Interviewer: How does a binder grip a surface where proline-rich loops and an aromatic ring lie beside acidic side chains? That is the problem on this biotin carboxyl carrier protein of acetyl-CoA carboxylase, from a Chloroflexia bacterium.

The target is: MMRGGGMTELDLAFGTVSIRLRGGPVSATLTTSLGADEPEPPPPPDALGDLLTAPMIGTFYASPTPGTPPFVEAGDAVAAGQIIGIIEAMKIMNEIPAEAGGMVEEVLVANGQPVEFGTPLIRLRLERGTAP

The starting binder, an 80-residue minibinder, is: SQTRAVWRFYLRIIYQIKDMAIRKKMLALLAEFYAKYKDKANLTKAEMEEIRNAMRDFMIKYGLPQSLIDEMERFYAANQ

Backbone model:
């Protein structure tokens, strides 16, 4: 199955269906006659690799200070332990490390955005076989 | 791009520095070069050397460990 924990594992490579749609249960959809028979490569089921999430509440900064390059951008490779952003709380700048190595697929929060526990910060495509 | 690899490299070096005042100063130096070169996909050899020399001088001025200077030299050797 797919899932964390080594998940990668499996993906439903054959979901001929269920499609639902994309939009589901959400969703309504409508109308699309996608024919529903095929797989639904709808939006992301959770087909993302791992999400690096905020471990605390605060304000997220993608760069160390204004005018410096961002810690990471989409397309960058990162290593486990590499700082990928900062969350400021109560004037303390908390460096946020990547928990695993991989490729940054997308940075999901804006610089200066408030975040809380669990807010997704970065979507990574993990290296295969990398243990936590 | 090659230029982004330079920025990522120096951020890794800077975040090995535990003294926060020195780290902030080195970040400011990095910001000067970032403003100057961020729009270039690749740096010329002279531009790379300009950054290398300034960063090395910084590390010597503030007494940073030789291991950081050695790491920088390995980065430049690998990216010649």
């Amino acid at each position: 199955m797919m899932r964390g924990g080594g998940m990668t594992e499996l993906d439903l490579a054959f979901g001929t269906v269920s499609i639902r749609l994309r939009g589901g249960p959400v969703s309504a959809t409508l109308t699309t006659s996608l024919g529903a028979d095929e797989p639904e490569p709808p939006p992301p089921p959770d087909a993302l690799g791992d999400l690096l999430t905020a471990p605390m509440i605060g304000t997220f900064y993608a760069s160390p200070t204004p005018g410096t390059p961002p810690f990471v951008e989409a397309g960058d490779a990162v290593a486990a332990g590499q700082i990928i952003g900062i969350i400021e709380a109560m004037k303390i700048m908390n460096e946020i490390p990547a928990e695993a190595g991989g490729m940054v697929e997308e940075v999901l929060v804006a610089n200066g955005q408030p975040v809380e526990f669990g807010t997704p910060l970065i979507r990574l495509r993990l290296e295969r076989g990398t243990a936590p | 791009s090659q230029t982004r690899a330079v920025w990522r490299f120096y951020l890794r070096i800077i975040y090995q520095i535990k003294d926060m005042a020195i780290r902030k100063k080195m970040l400011a130096l990095l910001a000067e070069f970032y403003a100057k070169y961020k729009d270039k996909a690749n740096l010329t050899k002279a531009e790379m050397e300009e950054i290398r020399n300034a960063m090395r001088d910084f590390m010597i001025k503030y007494g940073l460990p030789q291991s950081l200077i050695d790491e920088m030299e390995r980065f430049y050797a690998a990216n010649q």

Designer: Its first two helices face that surface. The structures and binding effects here are all computed and would need experimental confirmation. Each trial mutates the template, the best binder so far.

Interviewer: In the binder's first helix, Arg4 forms salt bridges with target Glu73 and Asp76, and Arg8 with Asp76. Could histidine in place of Arg4, with methionine in place of Arg8, weaken the interaction?

Designer: Yes, the predicted weakening is large, and no reliable binding arrangement emerges. Removing two positive charges beside those acids is a plausible cause, though the mutations cannot be judged separately.

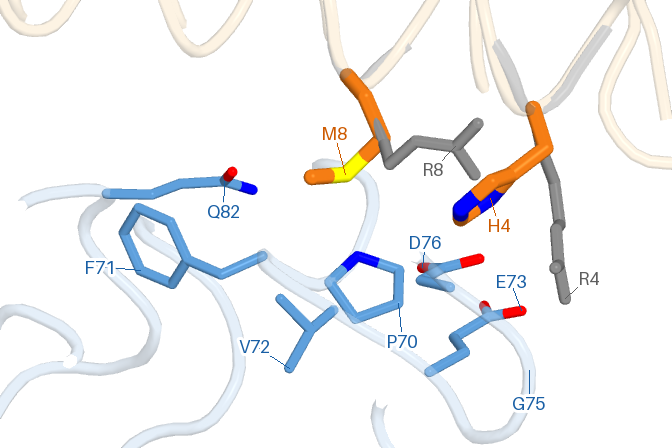
Histidine 4 and methionine 8 overlaid near target Glu73 and Asp76, with old side chains gray, new ones orange and target residues blue. Each close-up shows one of several predicted models, with close polar atoms joined by dashes; the text follows the consensus of the predictions, so the two can differ.

Interviewer: Binder Leu11 rests on target Pro64, Pro69 and Phe71, and second-helix Tyr34 on target Gly67, Thr68 and Pro69. Would you expect lysine in place of Leu11, with phenylalanine in place of Tyr34, to destabilise the complex?

Designer: Yes, severely; the prediction finds no convincing complex. A charge among nonpolar rings may be costly, but the lost hydroxyl could also matter.

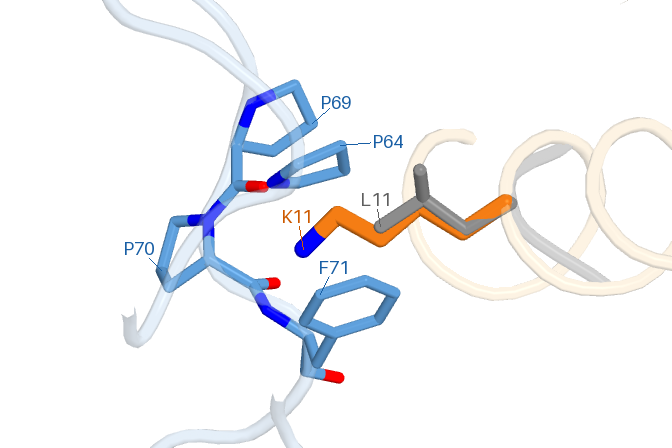
Lysine 11 overlaid near target Pro64, Pro69 and Phe71.

Interviewer: How does glutamate in place of Leu11, alone against those rings, affect recognition?

Designer: Predicted recognition suffers greatly, with no dependable placement. The rings probably cannot compensate a carboxylate for the water it sheds.

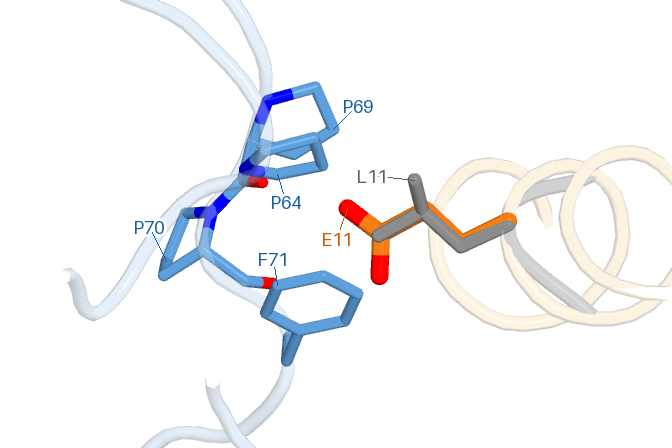
Glutamate 11 overlaid near target Pro64, Pro69 and Phe71.

Interviewer: Asn42, in a binder loop, has no lasting target contact. Does glutamate in place of Asn42 impair binding?

Designer: No, predicted binding is about the same. Glutamate also stays clear of the target, and the template keeps asparagine.

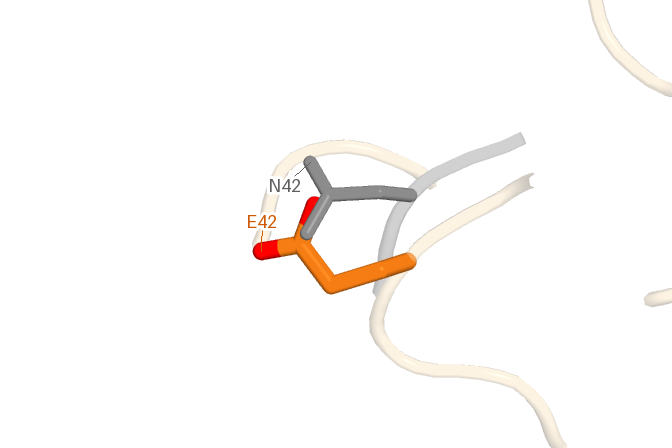
Glutamate in place of Asn42, with no target residue close enough to draw.

Interviewer: First-helix Phe9 also lacks a steady contact. Should leucine in place of Phe9 make binding worse?

Designer: No, it is predicted to bind better and becomes the template. Leucine makes no steady contact either, although binder Arg4 now packs against target Asp76. The effect may be indirect.

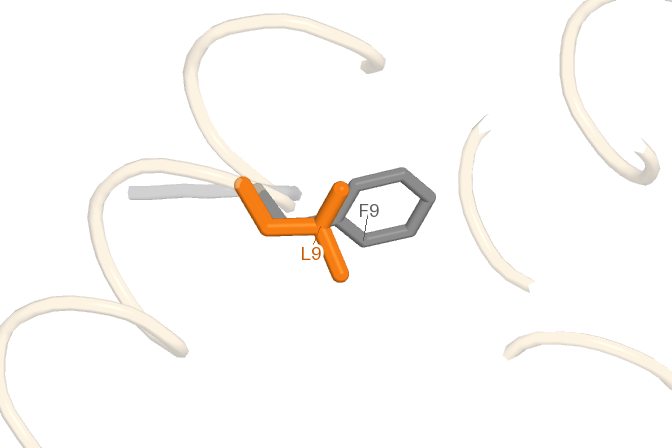
Leucine in place of Phe9, with no target residue close enough to draw.

Interviewer: Binder Arg8 packs against and salt-bridges target Asp76, and hydrogen-bonds to the Ala77 backbone. How should lysine in place of Arg8 rank?

Designer: Level with the template in predicted binding, so arginine stays. Lysine keeps only the packing, suggesting that arginine's polar contacts bring little net benefit.

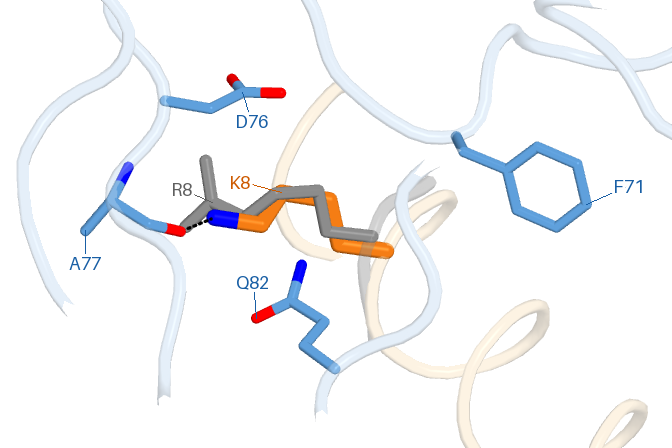
Lysine 8 near target Asp76 and Ala77.

Interviewer: Could asparagine in place of that Arg8, with alanine in place of third-helix Glu49, which has no steady target contact, weaken the interaction?

Designer: Unlikely; the pair is predicted to strengthen it, and both carry forward. Asparagine only grazes target Phe71, Asp76, Ala77 and Gln82, and alanine makes no steady contact. The contacts don't explain the gain, and neither mutation can take sole credit.

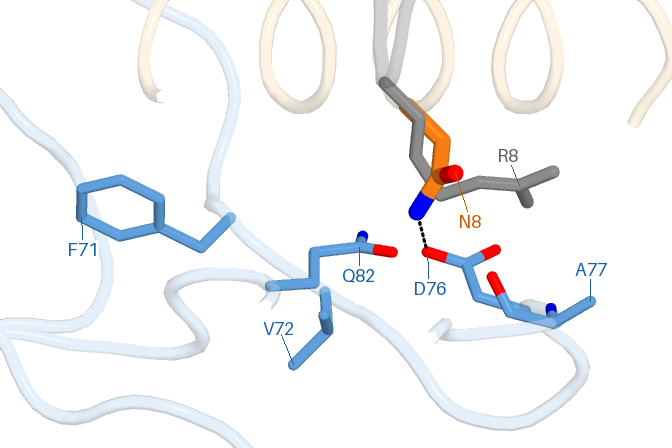
Asparagine 8 near target Phe71, Asp76, Ala77 and Gln82.

Interviewer: Would you expect glutamine in place of that lightly touching Asn8 to destabilise the complex?

Designer: No, the modelled complex is stabilised, and glutamine joins the template. It packs against target Asp76 and hydrogen-bonds to the Ala77 backbone, although binder Arg4 loses its packing on target Val72. The extra methylene probably gives the amide the reach it needs.

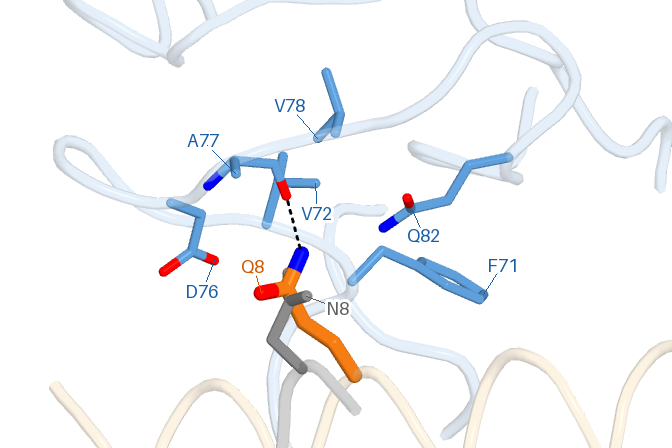
Glutamine 8 near target Asp76 and Ala77.

Interviewer: What does tyrosine in place of Leu11, over target Pro64, Pro69 and Phe71, do to recognition?

Designer: Predicted recognition improves, and tyrosine is kept. It retains all that packing and adds hydrogen bonds to target Thr68 and the Pro69 backbone, while binder Tyr15 loses contact with Pro64. Aromatic faces sit well against prolines, and the hydroxyl probably anchors the ring at the patch's polar edge.

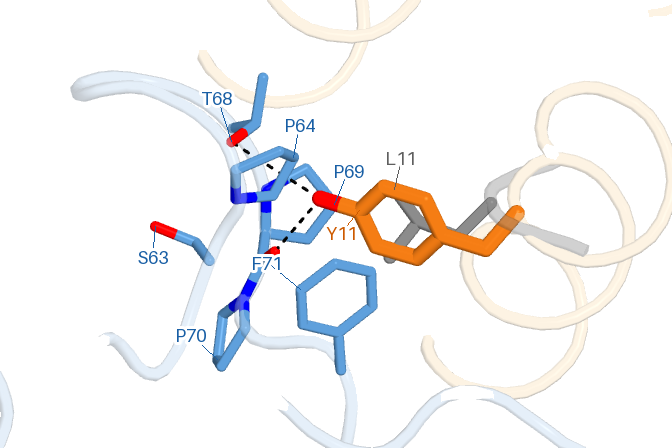
Tyrosine 11 near target Pro64, Thr68, Pro69 and Phe71.

Interviewer: Binder Tyr34 lies along target Gly67, Thr68 and Pro69. Does methionine in place of Tyr34 impair binding?

Designer: Yes, predicted binding is badly impaired. Methionine keeps Thr68 and Pro69 but misses Gly67. The hydrogen bonds from binder Gln8 to Ala77 and Tyr11 to Thr68 disappear, as does binder Leu30's packing on Pro69, though Tyr15 gains target Pro64 and Ile86. The flat ring may help seat the whole interface.

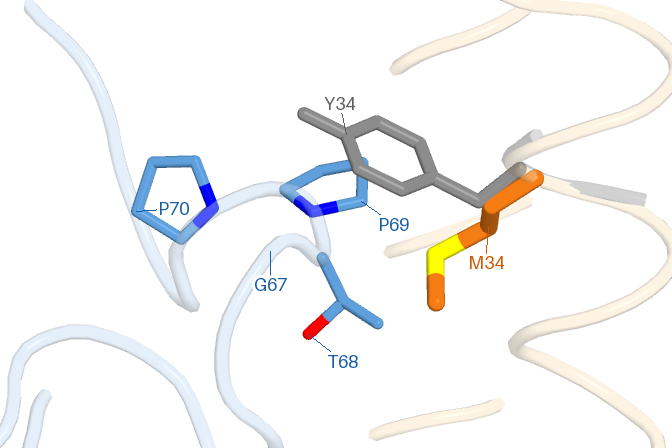
Methionine 34 near target Gly67, Thr68 and Pro69.

Interviewer: Second-helix Ala31 just brushes target Gly67 and Thr68. Should methionine in place of Ala31 bind worse?

Designer: Yes, far worse in the prediction, even though methionine packs against both. Its bulk may crowd the loop, so added contact need not mean a better fit.

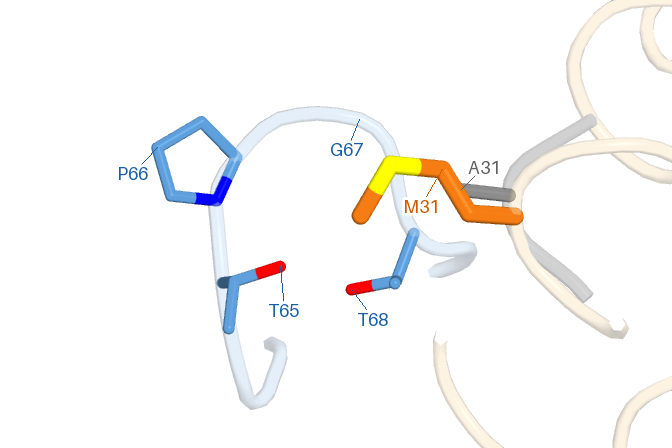
Methionine 31 near target Gly67 and Thr68.

Interviewer: Binder Arg4 packs against and salt-bridges target Glu73 and Asp76, and hydrogen-bonds to the backbone of Pro70 and Phe71. Where should lysine in place of Arg4 rank?

Designer: Far below the template in predicted binding. Lysine keeps both salt bridges but loses the backbone bonds and the Asp76 packing. Charge alone seems insufficient; arginine's broad guanidinium group can donate hydrogen bonds to several partners at once.

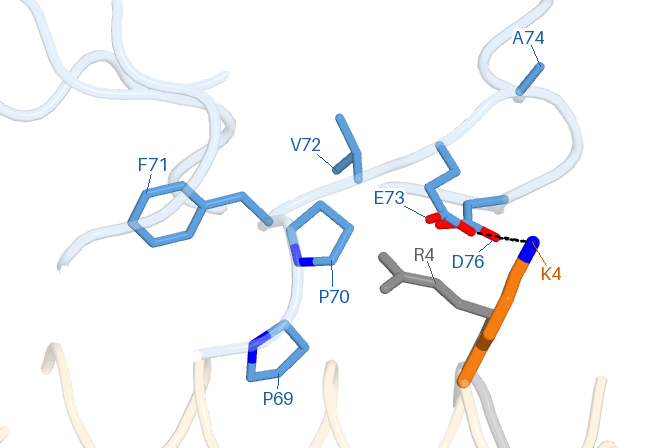
Lysine 4 near target Pro70, Phe71, Glu73 and Asp76.

Interviewer: Binder Tyr11 covers the target's rings and bonds to Thr68 and Pro69. Could aspartate in place of Tyr11 weaken the interaction?

Designer: Yes, the predicted loss is large, with no credible docking. Short, charged aspartate presumably cannot cover that nonpolar surface.

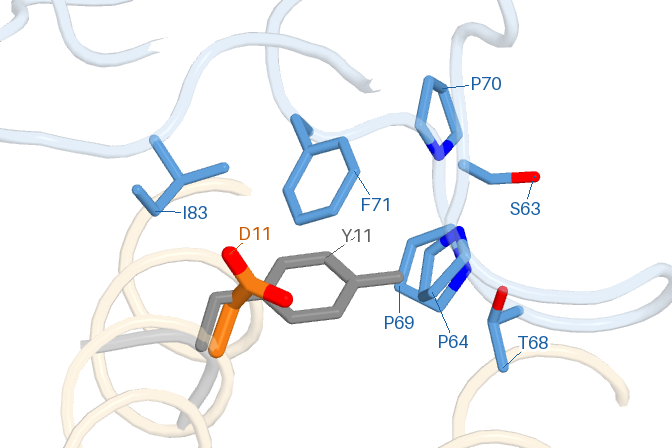
Aspartate 11 overlaid near target Pro64, Thr68, Pro69 and Phe71.

Interviewer: Take glutamate in place of Arg4, which grips the target's acids and backbone, with phenylalanine in place of Tyr34, on the Gly67 loop. Would you expect destabilisation?

Designer: Yes, a large one, with no trustworthy complex predicted. Glutamate would probably repel target Glu73 and Asp76. Phenylalanine's own effect remains unknown.

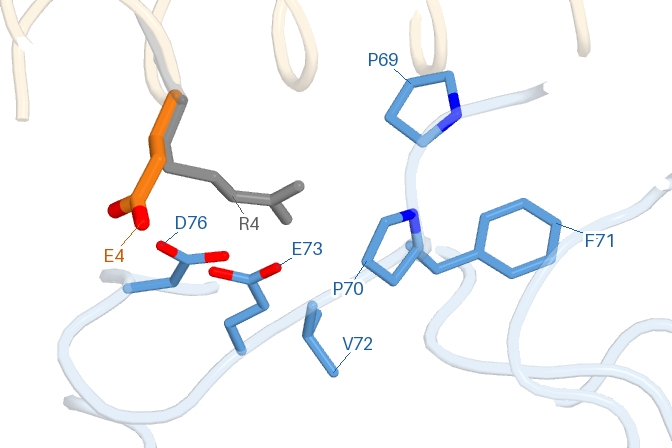
Glutamate 4 overlaid near target Glu73 and Asp76.

Interviewer: Binder Gln8 touches target Asp76 and bonds to the Ala77 backbone. How does arginine in place of Gln8 affect recognition?

Designer: Predicted recognition suffers. Arginine keeps both contacts and adds a salt bridge to Asp76, so the contacts don't explain it. Perhaps a second charge adds little where binder Arg4 already pairs with that acid.

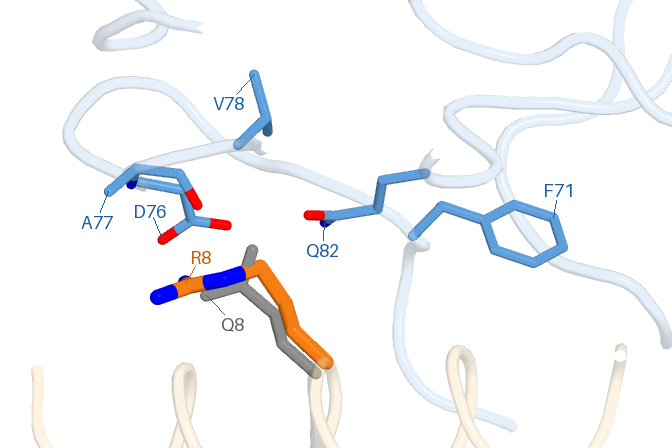
Arginine 8 near target Asp76 and Ala77.

Interviewer: First-helix Tyr15 packs against target Phe71, Ile83 and Glu95. Does lysine in place of Tyr15 impair binding?

Designer: Yes, predicted binding is impaired. Lysine keeps Ile83 and salt-bridges Glu95, and binder Leu27 gains target Thr68, but the Phe71 contact goes. Ring packing seems worth more here than an ion pair.

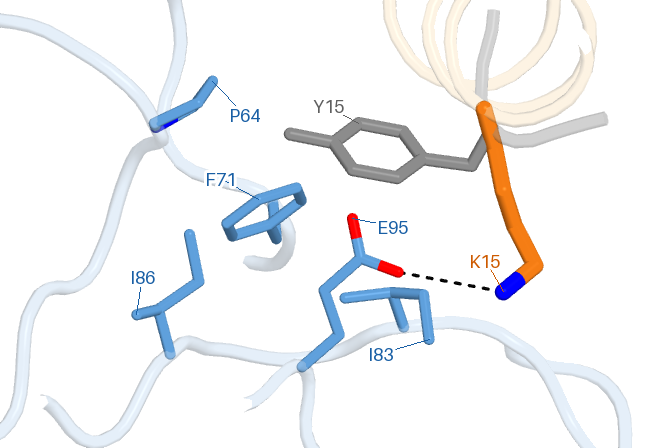
Lysine 15 near target Phe71, Ile83 and Glu95.

Interviewer: Should asparagine in place of Gln8, the partner of target Asp76 and Ala77, bind worse?

Designer: Yes, the prediction is worse. Asparagine merely skims target Phe71 and Asp76 and lacks the backbone bond, again suggesting that it is too short.

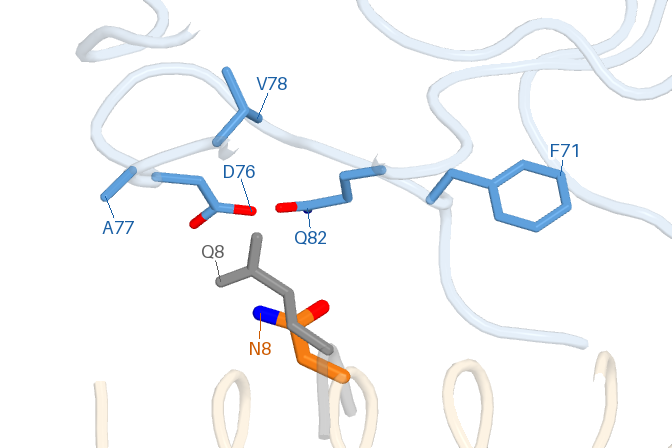
Asparagine 8 near target Phe71, Asp76 and Ala77.

Interviewer: How should phenylalanine in place of both Arg4, at the target's acids, and Tyr15, against target Phe71, Ile83 and Glu95, rank?

Designer: Far below the template, with no settled binding mode predicted. Losing arginine's polar network could suffice, given the lysine result, but the second mutation's share is unresolved.

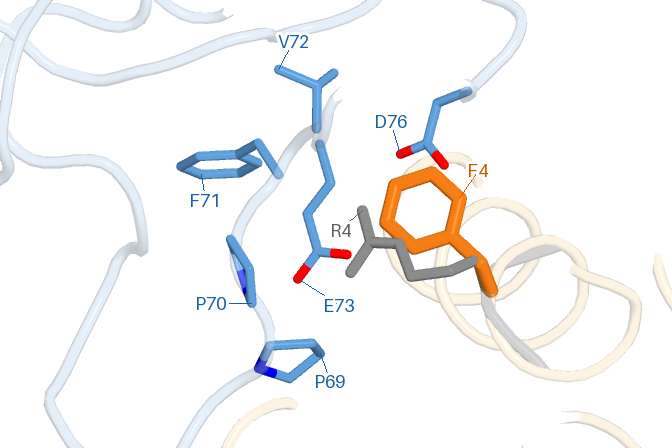
Phenylalanine 4 overlaid near target Pro70, Phe71, Glu73 and Asp76.

Interviewer: Binder Tyr11 and Tyr34 both rest on target Pro69 and its neighbours. Could arginine in place of Tyr11, with isoleucine in place of Tyr34, weaken the interaction?

Designer: Yes, the predicted weakening is large, and the binder finds no reliable placement. The pair removes both rings from the loop and puts charge on a nonpolar patch; either could be responsible.

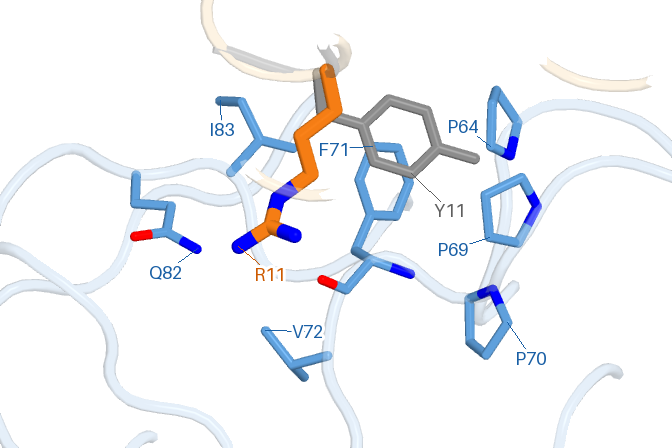
Arginine 11 overlaid near target Pro64, Pro69 and Phe71.

Interviewer: Which design is best overall?

Designer: The template carrying Gln8, Leu9, Tyr11 and Ala49. It is predicted to bind far better than the starting design, with a confidently modelled interface.

Its sequence is: SQTRAVWQLYYRIIYQIKDMAIRKKMLALLAEFYAKYKDKANLTKAEMAEIRNAMRDFMIKYGLPQSLIDEMERFYAANQ

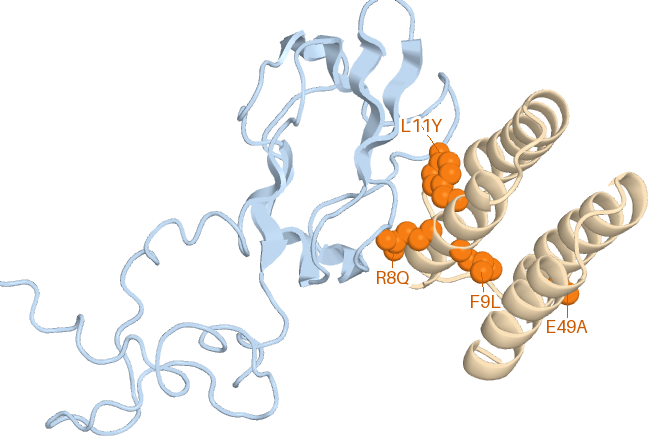
The final complex, with the target pale blue, the binder pale orange and side chains that differ from the start as orange spheres.

Interviewer: What does this target want from a binder?

Designer: The predictions favor arginine at binder position 4, joining target Glu73 and Asp76 to nearby backbone, and neutral glutamine at 8, long enough to reach Ala77. They favor tyrosine at 11 for packing and hydrogen bonding on the proline-rich patch, at 15 against Phe71 and Ile83, and at 34 along Gly67 to Pro69. Binder Trp7, Leu27 and Leu30 add proline packing, and Arg23 pairs with target Glu95, though no trial changes them.

The predictions argue against charge at 11, methionine's bulk at 31, trading the rings at 15 or 34 for flexible chains, and even lysine at 4. On this acidic site, they favor a close fit and well-placed hydrogen bonds over extra salt bridges.